The target is a bacterial cupin type-2 domain-containing protein. Its binding site spans several strands and their neighboring loops, and the binder is an 89-residue minibinder with three helices.

Target sequence: MEPVNIENLKQFSKEGFRPNIIYMGTRFKIPLICMEDGQFIPPHPSAAGIFYVVEGTAEFTIVGEVKEVGAGSIVIASHGTERGIKAKGRLVVIAFHIT

Starting binder sequence: MSEEELEEEKMKLQQYLYEQFLYYWKKFFKLYDKLEKRRADGFGDDDEESAEIIKKLKKVEKKFLMYFDLFTILSDDQLEQLVRAIKAQ

In silico complex, binder last:
Amino acid sequence: MEPVNIENLKQFSKEGFRPNIIYMGTRFKIPLICMEDGQFIPPHPSAAGIFYVVEGTAEFTIVGEVKEVGAGSIVIASHGTERGIKAKGRLVVIAFHIT
Amino acid sequence: MSEEELEEEKMKLQQYLYEQFLYYWKKFFKLYDKLEKRRADGFGDDDEESAEIIKKLKKVEKKFLMYFDLFTILSDDQLEQLVRAIKAQ
């Protein structure tokens, strides 16, 4: 499989949040999540995920606690834990969902 | 089913999940913006109209989050299993 450069895969929309599925494998999936300022995913229980902030600033909510994180940060949510994300300015996050 | 037909059906299902996510995402944020405007105008969440918006918002939120998770999380194997289950009916 060829290496993937995400710079050409970033997609932003003010009218519709647009995750780009950059890889879909048998055991894992990699969405690239690009959010405009103020867009958010409400806190909710979900599958295990590893989130890497590529660009911008995010407010991550993990089990009711809000943490502000910037580019270079890794956030880990175990299976079934409540998590949410809110963009503070333009945000690019790459997620790794392992099944 | 051929490997090519299976891949085509998985792509159709993935596209359907995205379309459902987008539809409910738009509905969610329309209601969310409406509620935020009422809050800014001084209405409490116990106000009759505000409470009705909150009720609708919770229902749409469930669907939005469900389709978001399905679209971003379901693996290739899981999509294949769903395609095969649908075809067996």

All structures and binding effects here are computed predictions, with no experimental measurements behind them. Mutations are made in the binder, and each mutant is compared with its parent, the best design so far.

## Mutant 1

Problem: What happens with F to W at position 68 and Q to T at position 78?

Solution: Predicted binding is weaker. In the parent, F68 on helix 2 lies against target F17 and I41, while Q78 on helix 3 only grazes target T99. Tryptophan may be too bulky here, but the mutant cannot be placed reliably.

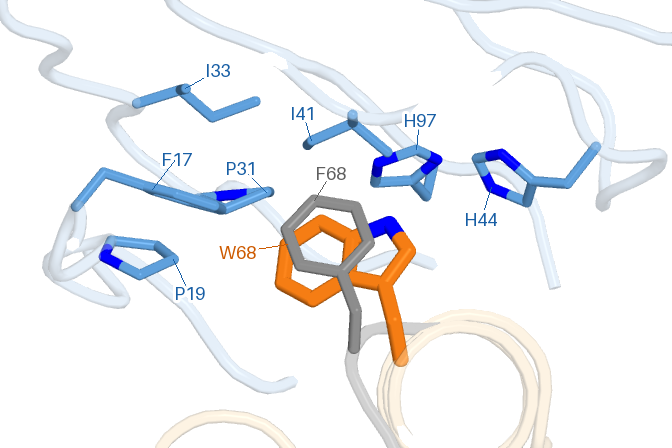
F to W at position 68 near target F17 and I41, with the old side chain gray, the new one orange and target residues blue. Dashes in these pictures mark polar contacts in a single prediction; some don't hold up in repeat predictions, and the text doesn't count them.

## Mutant 2

Problem: How does the binder respond to F to Y at position 71 and L to P at position 74?

Solution: It is predicted to bind more tightly and becomes the parent. Y71 on helix 2 keeps the contacts with target P19 and I21 and adds a hydrogen bond to that proline's backbone. P74 preserves a backbone hydrogen bond to target K29 and may stiffen the binder's loop, where S75 gains contacts with target R27 and F28. Either mutation could be responsible.

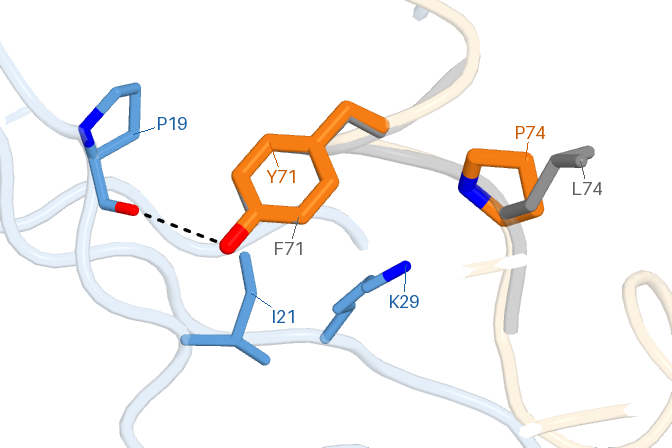
F to Y at position 71 and L to P at position 74, beside target P19, I21 and K29.

## Mutant 3

Problem: What follows from F to Y at position 64 and L to V at position 79?

Solution: The pair is predicted to weaken binding greatly, leaving no dependable pose. The parent's F64 on helix 2 touches target F17 and P42, and L79 on helix 3 meets target M24. Burying a hydroxyl or shortening the leucine could spoil these nonpolar contacts.

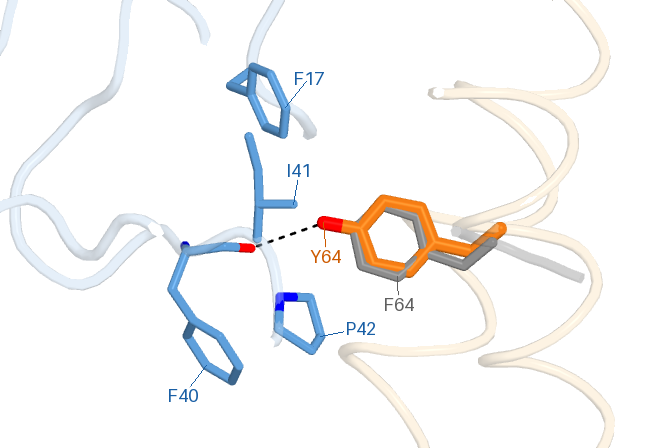
F to Y at position 64, near target F17 and P42.

## Mutant 4

Problem: What do Y to L at position 71 and T to W at position 72 do?

Solution: Predicted binding is far weaker. W72 reaches more of the target than threonine does, adding F17, I21, L32 and I33. However, L71 loses target I21 and the hydrogen bond to target P19, and binder Q14 releases target K29. Extra contact need not mean a better fit.

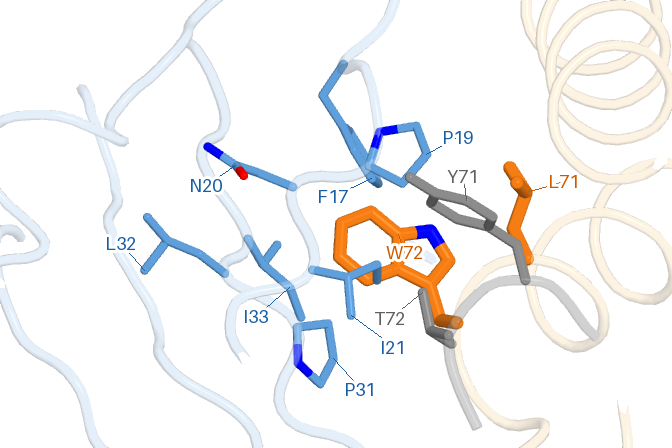
Y to L at position 71 and T to W at position 72, near target P19, I21 and P31.

## Mutant 5

Problem: What comes of Y to N at position 18, F to Q at position 29, D to K at position 69 and Y to F at position 71?

Solution: This mutant is predicted to bind much more weakly, and its placement is uncertain. Helix 1 gives up rings that touch target R18 and F40, and position 71 loses its hydroxyl. Lysine reverses the charge of D69, probably disrupting its hydrogen bonds to target H44 and S46.

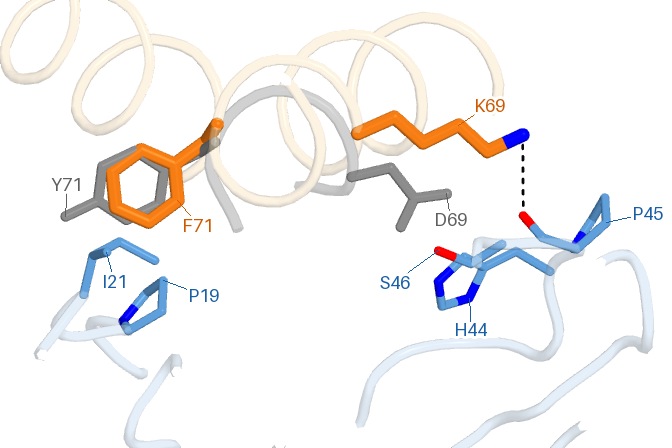
Y to F at position 71 and D to K at position 69, near target P19, H44 and S46.

## Mutant 6

Problem: How do Y to E at position 32, L to I at position 65 and D to E at position 76 fare?

Solution: They are predicted to weaken binding. E32 on helix 1 still meets target F40, and I65 on helix 2 retains target P42 and H44, but E76 on helix 3 loses target M24. Binder F28 also leaves target P42. Glutamate may suit the target's phenylalanine less well than tyrosine does.

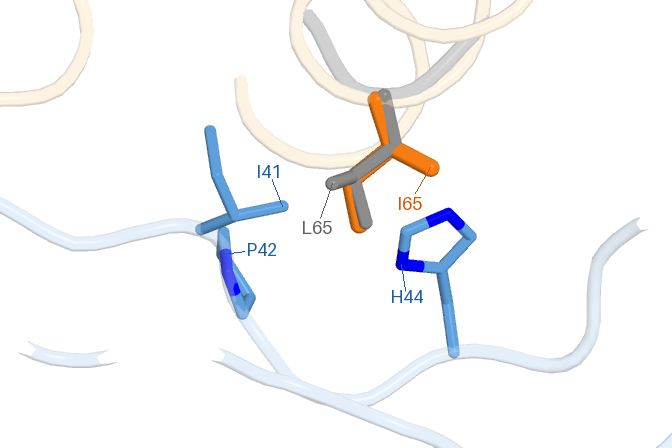
L to I at position 65, beside target P42 and H44.

## Mutant 7

Problem: What about F to E at position 64, F to E at position 68 and D to G at position 69?

Solution: Predicted binding is much weaker, with no trustworthy pose. Charges replace two rings that cover target F17 and nearby nonpolar residues, where burial would probably be costly. Glycine also removes the side chain that bonds to target H44 and S46.

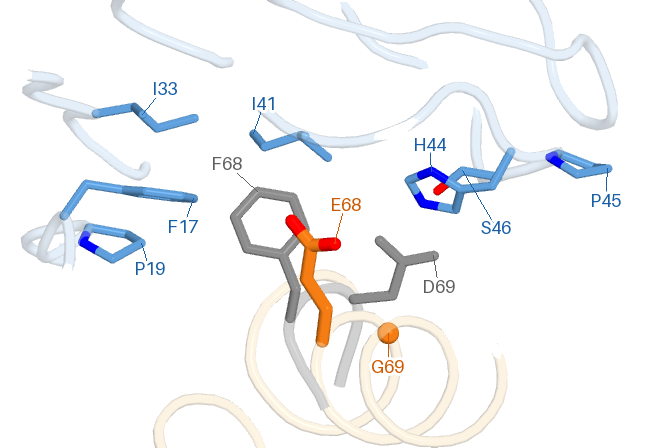
F to E at position 68 and D to G at position 69, overlaid on the parent's pose near target F17, I41 and H44.

## Mutant 8

Problem: What is the effect of F to A at position 68 and D to P at position 77?

Solution: Together they are predicted to weaken binding sharply. F68 touches target F17, P19 and I41, whereas A68 makes no lasting contact. P77 on helix 3 still meets target T26, so the missing ring is the likelier cause, although proline may contribute.

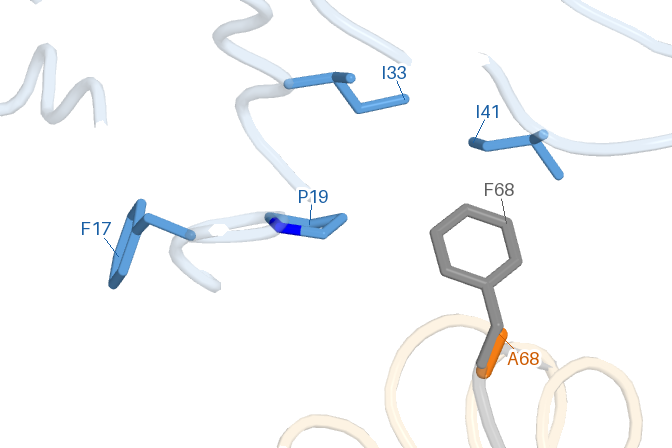
F to A at position 68, near target F17, P19 and I41.

## Mutant 9

Problem: What results from Y to D at position 32, E to R at position 61, F to Y at position 68 and I to M at position 73?

Solution: The mutant is predicted to bind far more weakly. In the parent, Y32 meets target F40, E61 meets target P42, and I73 meets target A47 and H97. Added polarity at positions 32 and 68 may hurt, but the new contacts are too uncertain to tell.

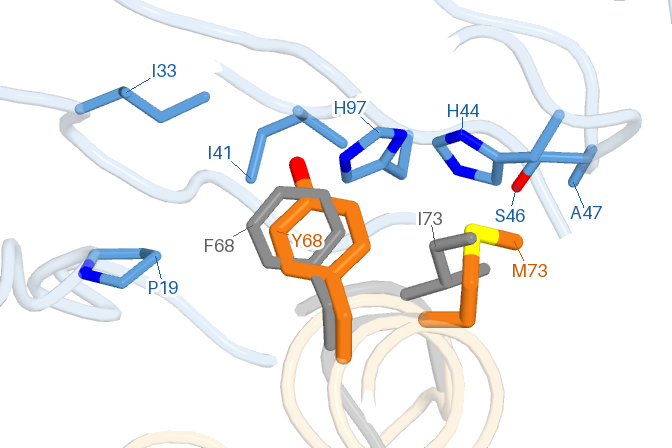
I to M at position 73 and F to Y at position 68, near target I41, A47 and H97.

## Mutant 10

Problem: How do Y to A at position 18, L to M at position 65, F to H at position 68 and D to S at position 69 affect the design?

Solution: Predicted binding is far weaker, and no reliable arrangement emerges. The parent's residues touch target R18, P42, F17 and H44, among others. Histidine is more polar than phenylalanine, and serine may be too short to replace aspartate's hydrogen bonds.

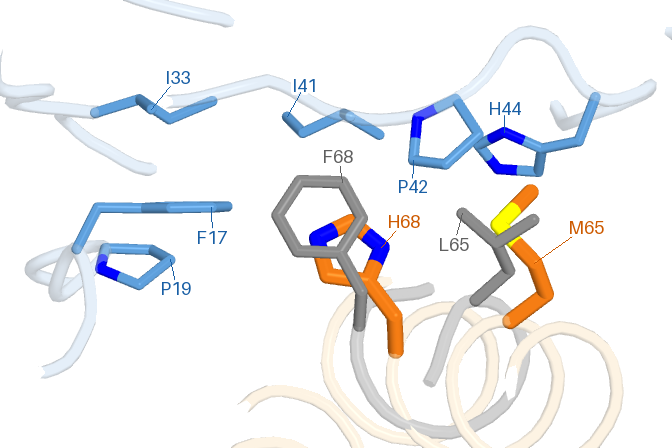
F to H at position 68 and L to M at position 65, overlaid on the parent's pose near target F17, P42 and H44.

## Mutant 11

Problem: What happens with K to E at position 26 and E to L at position 61?

Solution: These mutations are predicted to weaken binding severely. K26 on helix 1 lies against target E15, so glutamate could introduce repulsion. Leucine replaces a polar neighbor of target P42. With the pose unresolved, neither effect is established.

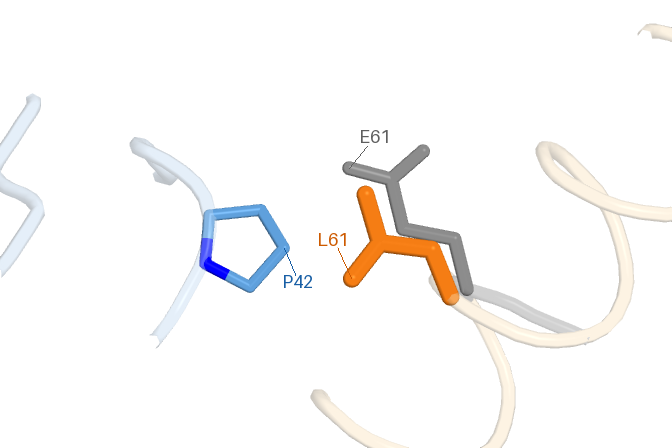
E to L at position 61, overlaid on the parent's pose beside target P42.

## Mutant 12

Problem: What do W to V at position 25, E to Q at position 61 and I to V at position 73 bring?

Solution: Predicted binding is stronger, and all three carry forward. V25 on helix 1 keeps target G16 and F17 but gives up E15 and Q39. Binder F29 now reaches target F17 and Q39, perhaps using space the tryptophan vacates. Q61 and V73 retain their predecessors' partners.

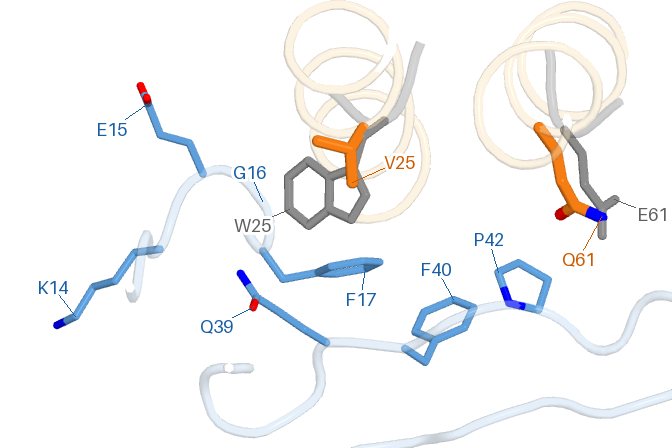
W to V at position 25 and E to Q at position 61, near target G16, F17 and P42.

## Mutant 13

Problem: How do Q to S at position 14 and E to K at position 52 fare?

Solution: Predicted binding is essentially unchanged, so the parent stays. S14 on helix 1 loses the hydrogen bond to target K29, while position 52 on helix 2 has no steady contact either way. That bond may be dispensable, or offset by binder D76 regaining target M24.

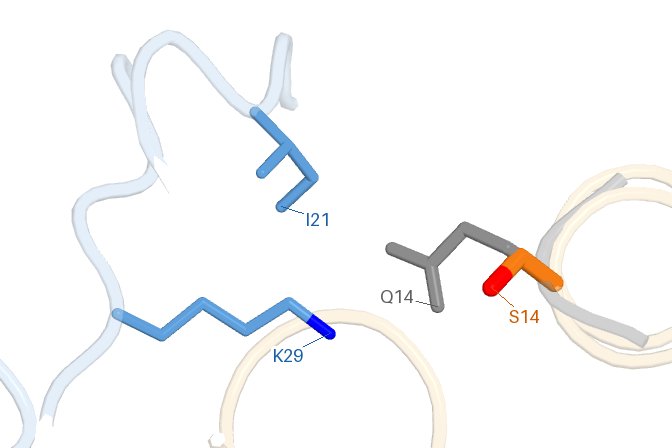
Q to S at position 14, near target I21 and K29.

## Mutant 14

Problem: What follows from Q to L at position 14, F to L at position 68, V to S at position 73 and D to L at position 76?

Solution: This combination is predicted to bind much more weakly. L14 and L76 both reach target M24, but L68 keeps only target F17, losing P19, I41 and H44. S73 trades target A47 and H97 for a hydrogen bond to S46. The losses along helix 2 seem to outweigh the gains.

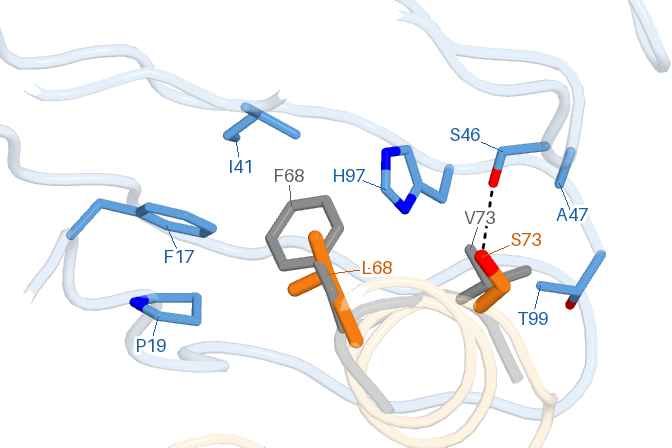
F to L at position 68 and V to S at position 73, near target F17, I41 and S46.

## Mutant 15

Problem: What about Q to Y at position 14, F to Y at position 29, F to L at position 68 and D to E at position 69?

Solution: Predicted binding is weaker. Y14 adds contacts with target I21 and M24, and Y29 hydrogen-bonds to the backbone of target F40. However, L68 loses target P19 and H44, and E69 bonds only to target S46. Again, gains on helix 1 apparently fail to offset losses on helix 2.

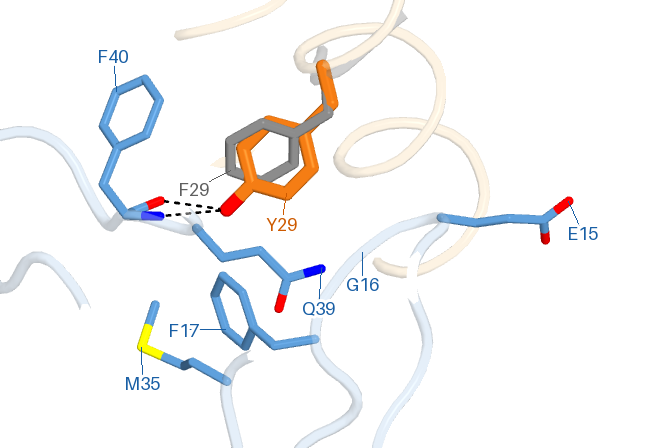
F to Y at position 29, near target F17, Q39 and F40.

## Mutant 16

Problem: What comes of D to N at position 33, E to K at position 52, F to M at position 64 and Q to E at position 81?

Solution: The set is predicted to strengthen binding, giving a new parent. Of the four, only M64 steadily touches the target, keeping F17 and P42. Its flexibility may help binder F28 regain target P42, but the contacts do not clearly explain the gain.

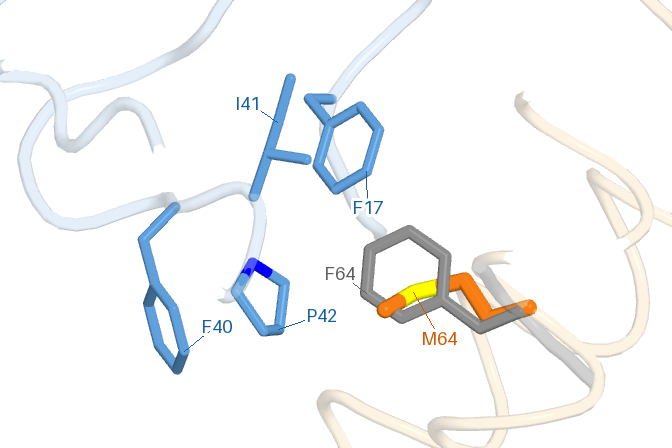
F to M at position 64, beside target F17 and P42.

## What the predictions favor

Mutant 16 is the best design overall, predicted to bind far more tightly than the start, with a confidently modelled interface. It combines the mutations of mutants 2, 12 and 16.

Final binder sequence: MSEEELEEEKMKLQQYLYEQFLYYVKKFFKLYNKLEKRRADGFGDDDEESAKIIKKLKKVQKKMLMYFDLYTVPSDDQLEELVRAIKAQ

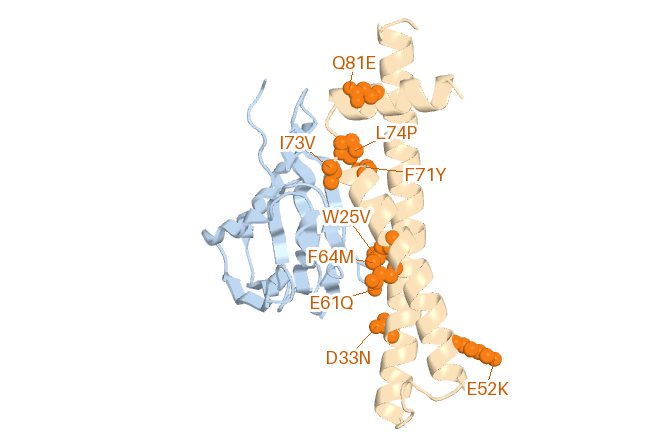
The final complex, with the target pale blue, the binder pale orange and side chains that differ from the start as orange spheres.

The predictions favor nonpolar cover over target F17, P19 and I41, centered on binder F68, with D69 alongside bonding to target H44 and S46. Every mutant replacing either binder residue has weaker predicted binding, although no mutation is tested alone.

Around this center, the favored binder has tyrosine at 71, compact threonine at 72, proline at 74 and methionine or phenylalanine at 64. Valine suffices at 25 and 73, aromatic rings at 28, 29 and 32 cover target F40, and K26 forms a salt bridge with target E15. The predictions argue against acids at 26 or 32, polar groups at 64 or 68, and adding contacts elsewhere at the expense of the fit along helix 2.